# Shaping a minibinder against pectate lyase

The target is pectate lyase, an enzyme that cleaves the pectin of plant cell walls; the sequence used here may be just one domain of it.

Target sequence: MPSVVSQTAGANKGLKVSDGSCTPQNPDPTDPGPGPTDPDPTDPPTGTNLSIGAGADGSSKASGTSYGNVVDGSTSTYWSPSGSTGSVSVKWGSATTVSKVTIRLASGSGTIGSYRVLNNDTGAVLASGSGAGTIGFSSTSLKKVTFEITSASGTPRIAEFETYAS

Starting binder, 83 residues: MKFSEKEFDKLSKKEQIKLLKKMKKILKKRILGGGSDAEFYSFMNNFDPGTEFPKNLSPQNRIKQYKFYLKMADDILEKVKKR

This is the structural model for those sequences.
């Protein structure tokens, strides 16, 4: 009970009591912590998945997979590129506001080493990174968004390419 | 005739209106329980080859999808008519 208002110690850091709770020991994390072997289940989408029922296309597809599988809301169906890299896109035919994408991998998927998320209308790179999970970027209006896998270990199996306005 | 978004933009106003009205007719028929998903996808495949749509959506989500595309077609049609 350091009442003291902090030790009154006026200048006191005592009230702030370096309990250390807010030291800026958070370096800029180049920390790959969100590299999931599993989609991050603790990061739930907070809106309506705009991809459900949209159109899809891509660069290539492994036999037995389909681009439409990434927009059907099922984690038991998936798309894979014909090799280890490639791209898949969600398209709506009219401008749609998006600020966040969630990539979910299917069981047995290889690992995404690097990716880009592209505004396919303009070619701009909205985001880049590694692994799967939720990817945020500045809100933008576009007709088609592309998830491009630029390196991978094994063959990625993309179960869902979810998109959100917020 | 090949159809794509770029080829659509090259069509005359009259041809654009005709295609959009055909799209709406197919969608309205499907929403009312007539026609088939295959009819819509066959039309879209001529229009935008290579696009796939999910095949395992619930009936309710399928109808929502068709209503979404119907509104989009309607909006585009009104813009084209005003040019």
């Amino acid at each position: 009970m350091p009442s003291v208002v902090s030790q009154t110690a006026g200048a006191n850091k005592g009230l702030k009591v370096s309990d250390g709770s807010c030291t800026p020991q958070n370096p800029d994390p180049t920390d790959p912590g969100p590299g999931p072997t599993d989609p991050d289940p603790t990061d739930p989408p907070t809106g309506t998945n705009l991809s459900i029922g949209a159109g899809a296309d891509g660069s290539s597809k492994a036999s037995g997979t389909s681009y439409g599988n990434v927009v059907d809301g099922s984690t038991s169906t998936y798309w894979s590129p014909s090799g280890s890299t490639g791209s898949v896109s969600v398209k709506w035919g009219s401008a749609t506001t998006v600020s966040k994408v969630t990539i979910r991998l299917a069981s047995g998927s290889g690992t995404i080493g690097s990716y880009r998320v592209l505004n396919n209308d303009t070619g701009a790179v909205l985001a880049s990174g590694s692994g799967a999970g939720t990817i945020g970027f500045s809100s933008t209006s576009l007709k088609k968004v592309t998830f491009e896998i630029t390196s991978a270990s094994g063959t990625p199996r993309i179960a869902e390419f979810e998109t959100y306005a917020s | 005739m090949k159809f794509s978004e770029k080829e659509f933009d090259k069509l005359s106003k009259k041809e654009q209106i005709k295609l959009l009205k055909k799209m709406k007719k197919i969608l309205k028929k499907r929403i009312l329980g007539g026609g088939s998903d295959a009819e819509f996808y066959s039309f879209m495949n001529n229009f935008d080859p290579g696009t796939e749509f999910p095949k395992n959506l619930s009936p309710q989500n399928r109808i929502k999808q068709y209503k979404f595309y119907l509104k989009m077609a309607d909006d585009i049609l009104e813009k084209v008519k005003k040019r």

The starting site centers on the target's G53, A54, G55 and A56, where a loop runs into a strand. These small residues leave backbone accessible, with K61, the S66 to D72 stretch and K91 to S94 around them. The binder meets this surface with a loop, from D48 to L57, and its fourth helix. All structures and binding effects described here come from computation and await testing at the bench.

Each mutant is compared with the template, the best design up to that point, and every replacement is in the binder.

## 1. Q65->M

Q65->M is predicted to be tolerated, with no real change. In helix 4, Q65 rests against the target's G53 and hydrogen-bonds to its backbone. Methionine keeps the packing without the bond, while binder E5 picks up a contact with the target's K143. The bond appears dispensable here, and the template keeps Q65.

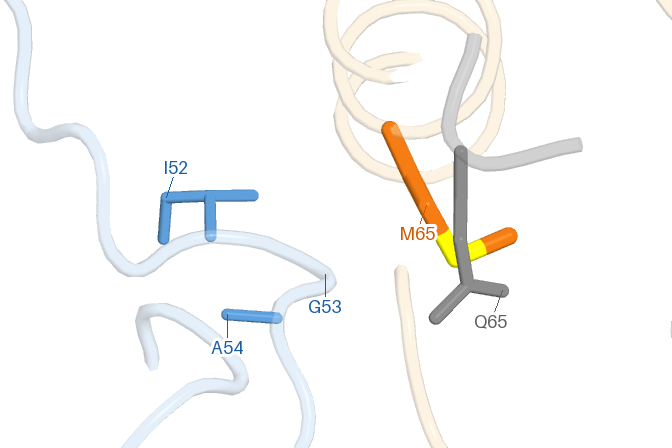
Q65->M beside the target's I52, G53 and A54, with the old side chain gray, the new one orange and target residues blue. Each close-up shows one of several predicted models, with close polar atoms joined by dashes; the text goes by what most predictions agree on, which may be fewer bonds.

## 2. L57->E

L57->E brings a large predicted loss. The loop leucine lies against the target's D72, and with glutamate the model cannot place the binder reliably. Setting one carboxylate beside another is the likely problem. L57 stays.

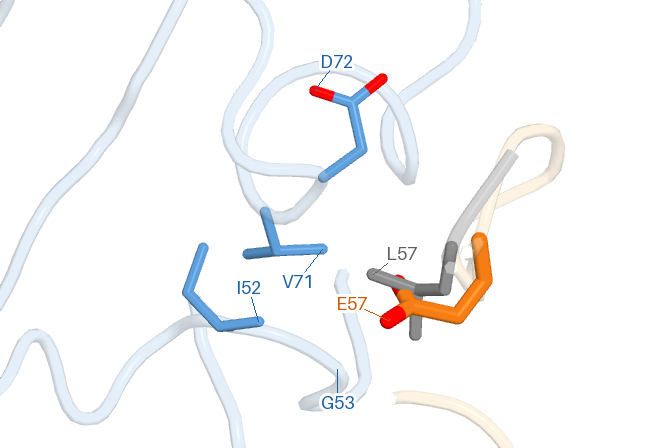
L57->E overlaid on the template's pose, near the target's I52, G53, V71 and D72.

## 3. E52->P + N56->Q + Q65->V

With E52->P + N56->Q + Q65->V, the binder is far less likely to bind, by the model. No dependable pose emerges. Loop residue E52 normally pairs its backbone with the target's A56, forms a salt bridge with K61 and hydrogen-bonds to the backbone of Y67 and G68. Proline has neither a carboxylate nor a backbone NH, making it the chief suspect. However, valine also removes Q65's hydrogen-bonding amide, and N56 skirts the target's D72 and T77, so blame cannot be assigned. None is kept.

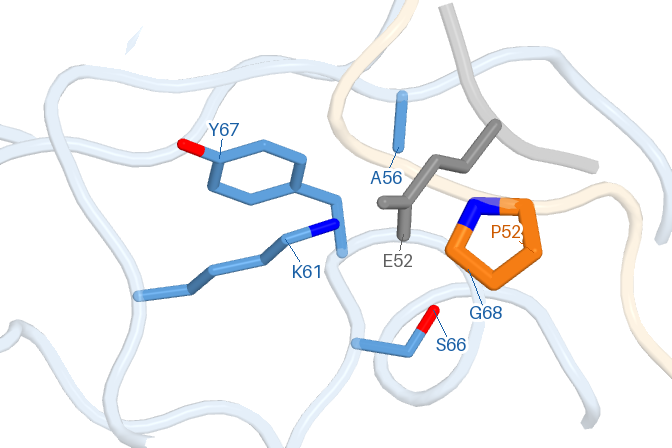
E52->P superimposed on the template's pose, with the target's A56, K61, S66, Y67 and G68.

## 4. F53->T

F53->T is computed to be unfavorable. The binder's loop phenylalanine covers the target's A54 and G55, and the threonine mutant has no convincing placement. A short, branched side chain probably cannot cover this flat patch as a ring does. F53 remains.

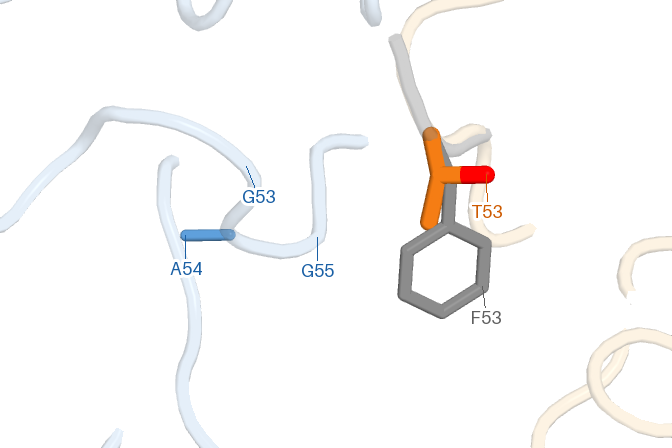
F53->T next to the target's G53, A54 and G55.

## 5. F53->N

F53->N is predicted to diminish binding sharply, and is dropped. Again the ring over the target's A54 and G55 is gone and the pose becomes uncertain. Asparagine and threonine are both smaller and more polar than phenylalanine, suggesting that the position needs a broad nonpolar surface.

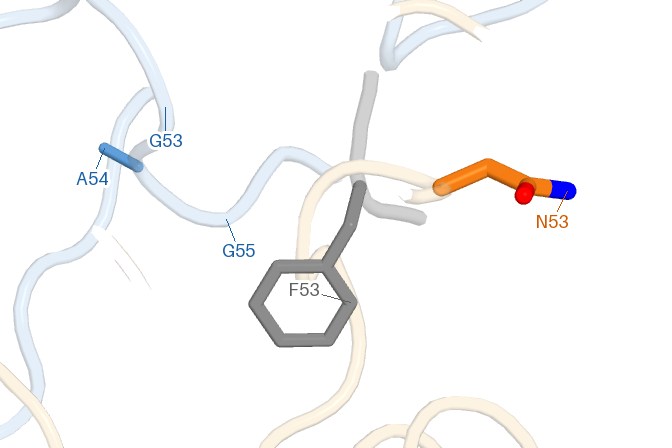
L-shaped or not, only the replacement F53->N is drawn here with the target's G53, A54 and G55, overlaid on the template's pose.

## 6. L19->I

For L19->I, predicted binding is essentially unchanged. Neither side chain at this helix 2 position makes lasting contact with the target, so exchanging similar hydrophobic residues plausibly matters little. The template keeps leucine.

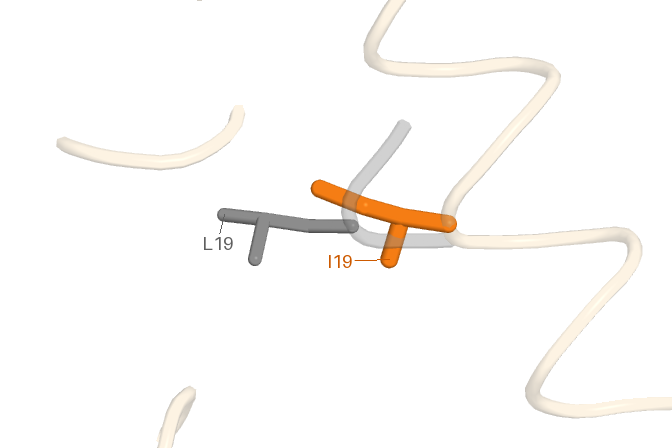
L19->I, with no target residue near enough to draw.

## 7. T51->Y + E52->N + F53->L + M72->Y

The combination T51->Y + E52->N + F53->L + M72->Y is predicted to be severely damaging. Binder T51 normally sits on the target's G55 and hydrogen-bonds to K91, while M72 in helix 4 leans on W92 and S94. Both become bulky tyrosines just as the loop loses E52's charge and F53's ring. The model finds no trustworthy arrangement, and any of these changes could contribute. All are discarded.

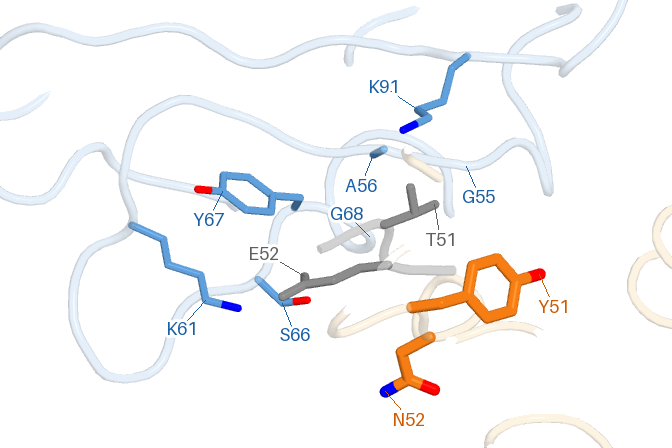
E52->N and T51->Y placed on the template's pose, among the target's G55, A56, K61, S66, Y67, G68 and K91.

## 8. M1->G + K25->R + F68->Y + L70->F

M1->G + K25->R + F68->Y + L70->F yields a large predicted gain. In helix 4, F68 packed against the target's W92; tyrosine keeps that contact, adds G53 and A54, and hydrogen-bonds to the backbone of L50, presumably through its hydroxyl. Two positions that had no stable contact now reach a proline-rich target loop: R25 in helix 2 lies on P32, and F70 in helix 4 on P34. Flat guanidinium and aromatic groups both suit proline rings. Position 1 still makes no lasting contact.

The binder shifts, losing the contact of F53 with the target's A54 and the packing of M72 on S94, and bringing K79 near the like-charged target K143. The broader interface probably outweighs these costs, though no single replacement can be credited. This mutant becomes the template.

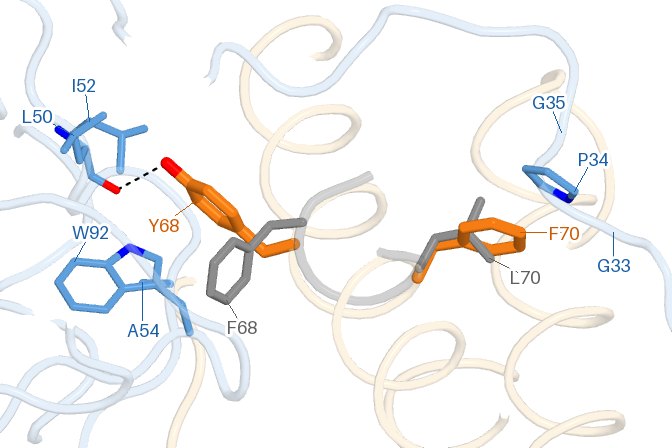
F68->Y and L70->F, with the previous binder overlaid on the new pose, near the target's G33, P34, G35, L50, I52, A54 and W92.

## 9. R25->K + Q65->E + L77->K

R25->K + Q65->E + L77->K is computed to be strongly unfavorable. The binder adopts a different pose. Lysine 25 gives up arginine's contact with the target's P32, and position 77 in helix 4 loses its marginal touch on D31. E65 still meets G53, but puts a charge against backbone where neutral methionine was tolerated earlier. Either the lost packing or that charge could be responsible. The template stands.

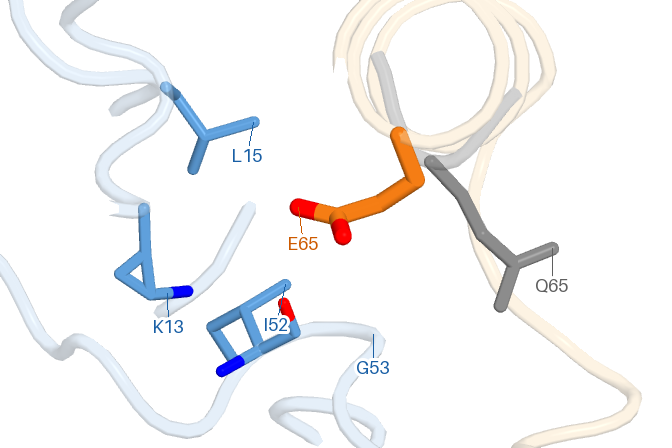
Q65->E, with the previous binder superimposed on the new pose, near the target's K13, L15, I52 and G53.

## 10. E52->M

E52->M leaves the binder much less likely to bind, by the model. Methionine has a similar reach but cannot reproduce glutamate's salt bridge to the target's K61 or its hydrogen bonds to S66 and the Y67 backbone, and no reliable pose is found. Because this replacement comes alone, it points to the carboxylate as an anchor, consistent with the proline and asparagine mutants. E52 is retained.

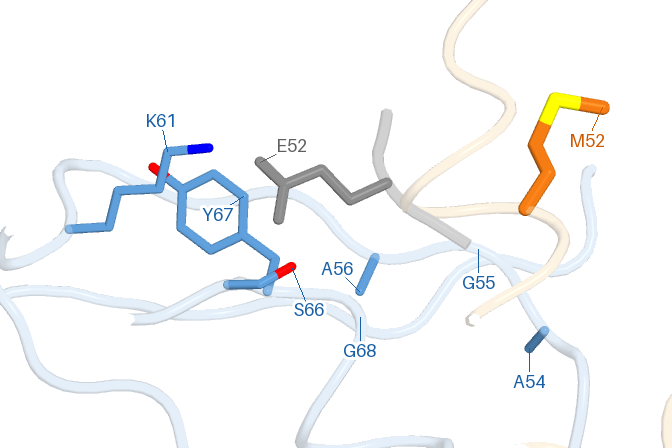
E52->M overlaid on the template's pose, with the target's A54 to A56, K61 and S66 to G68.

## 11. G50->A + N61->W + K71->Q + K82->Q

A heavy predicted loss follows G50->A + N61->W + K71->Q + K82->Q. Loop position 50 still grazes the target's A56, D57 and Y67. In helix 4, W61 meets the target's I52 as asparagine did, Q71 loses lysine's contact with S94, and position 82 stays uninvolved.

As the pose shifts, binder F53 regains the target's A54 and Q65 its bond to G53, but Y68 loses both its L50 bond and its packing on G53. The bulky tryptophan may be displacing the helix, though it is not tested alone. Nothing is carried forward.

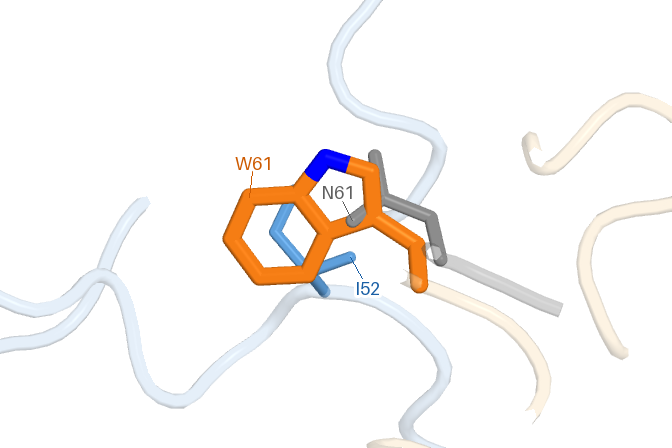
N61->W beside the target's I52.

## 12. K64->R

K64->R is predicted to be advantageous. The helix 4 lysine only brushes the target's I52, whereas arginine hydrogen-bonds to the backbone of N49. The pose adjusts, and binder Q65 recovers its bond to the target's G53. With the charge unchanged, the benefit probably comes from arginine's longer reach and additional donor groups. R64 enters the template.

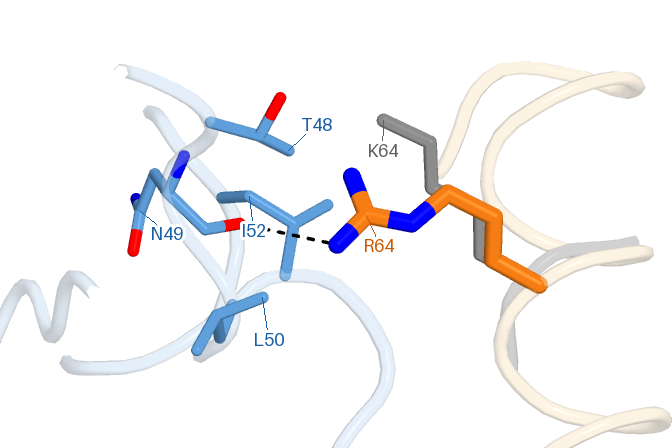
K64->R near the target's T48, N49, L50 and I52.

## 13. K21->M + K28->Y + F53->M

The model makes K21->M + K28->Y + F53->M far less likely to bind. In helix 2, K21 forms a salt bridge with the target's D28 and a hydrogen bond with T30, while K28 bonds to the P32 backbone. Their replacements offer only packing, M21 on D28 and D31 and Y28 on P32. In the loop, M53 merely skims the G55 patch that phenylalanine covered.

The binder moves, and R64 and Y68 lose their bonds to the target's backbone. Removing lysines from an acidic surface and removing the ring are both plausible causes. The mutant is set aside.

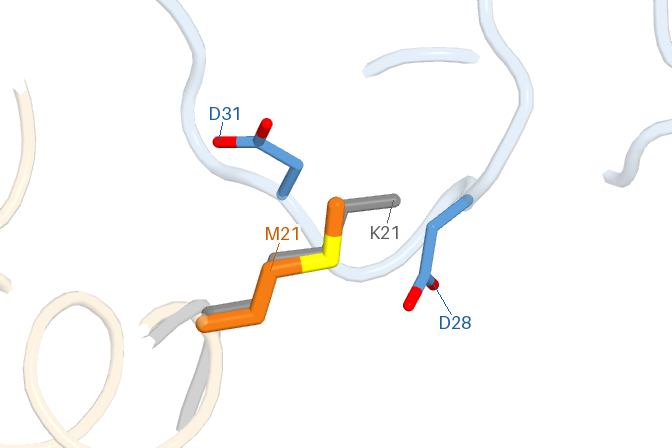
K21->M, with the previous binder overlaid on the new pose, beside the target's D28 and D31.

## 14. K2->F + F3->Y + R62->K

K2->F + F3->Y + R62->K is predicted to boost binding. None of these positions, two at the N-terminus and one in helix 4, holds a contact with the target before or after. The pose shifts, with binder E52 now packing on the target's K61 and F70 leaving G33. These contacts do not explain the gain, which may be indirect. All three replacements join the template.

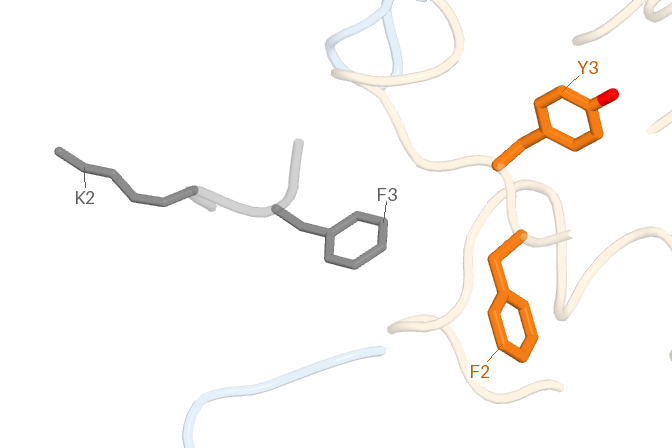
F3->Y and K2->F, with the previous binder superimposed on the new pose and no target residue close enough to draw.

## 15. D9->Y + Q16->L + I31->M

D9->Y + Q16->L + I31->M is predicted to be highly damaging. Position 9 in helix 1 loses faint contacts with the target's T8 and A9. In helix 2, position 31 loses a slight touch on P36, and position 16 remains out of contact.

In the shifted pose, binder F53, Y68 and Y69 gain contacts with the target's A54, I52 and G93, respectively. Meanwhile K24 leaves the target's P32, and E52 loses its packing on K61 and its bond to S66. Loosening that anchor may matter, but the cause is unclear. These replacements are not kept.

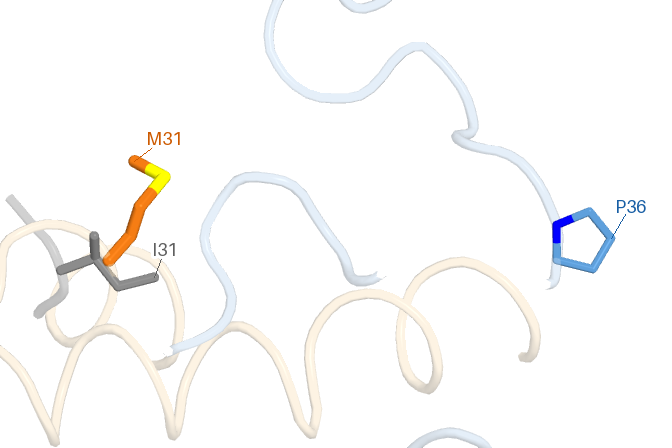
I31->M near the target's P36.

## The resulting design and the target's preferences

The best design is mutant 14, carrying M1->G + K2->F + F3->Y + K25->R + R62->K + K64->R + F68->Y + L70->F. By the model, it is far more likely to bind than the starting design, and its interface is predicted with confidence.

Final sequence: GFYSEKEFDKLSKKEQIKLLKKMKRILKKRILGGGSDAEFYSFMNNFDPGTEFPKNLSPQNKIRQYKYYFKMADDILEKVKKR

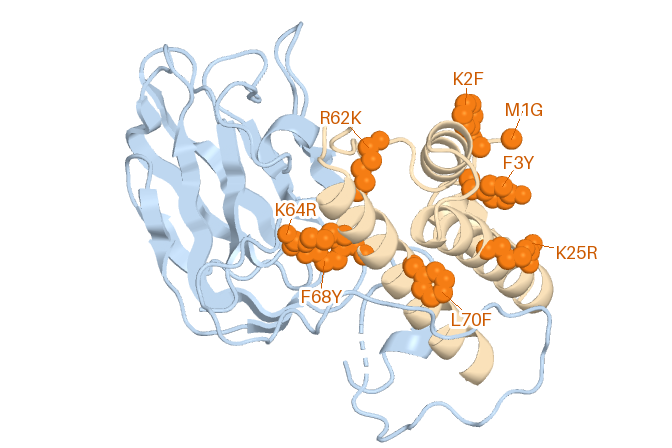
The final complex, with the target pale blue, the binder pale orange and side chains that differ from the start as orange spheres.

The predictions favor a binder loop with glutamate at 52, engaging the target's K61 and S66 to G68, and a broad nonpolar ring at 53 over G55. Beside them, binder D48 and T51 hold the target's K91.

Along helix 4, they favor side chains that reach exposed target backbone: arginine at 64 for N49 and, on less direct evidence, tyrosine at 68 for L50. Position 65 tolerated methionine as well as glutamine in the starting design.

The target's acidic, proline-rich loop appears to suit basic and flat side chains: binder K21 at D28, K24 and K81 at D31, R25 and K28 at P32, and F70 at P34. Support for these comes from modelled contacts and combined replacements.

The clearest things to avoid, by the model, are removing the carboxylate at binder position 52, putting a small polar residue at 53, and placing an acid at 57 beside the target's D72.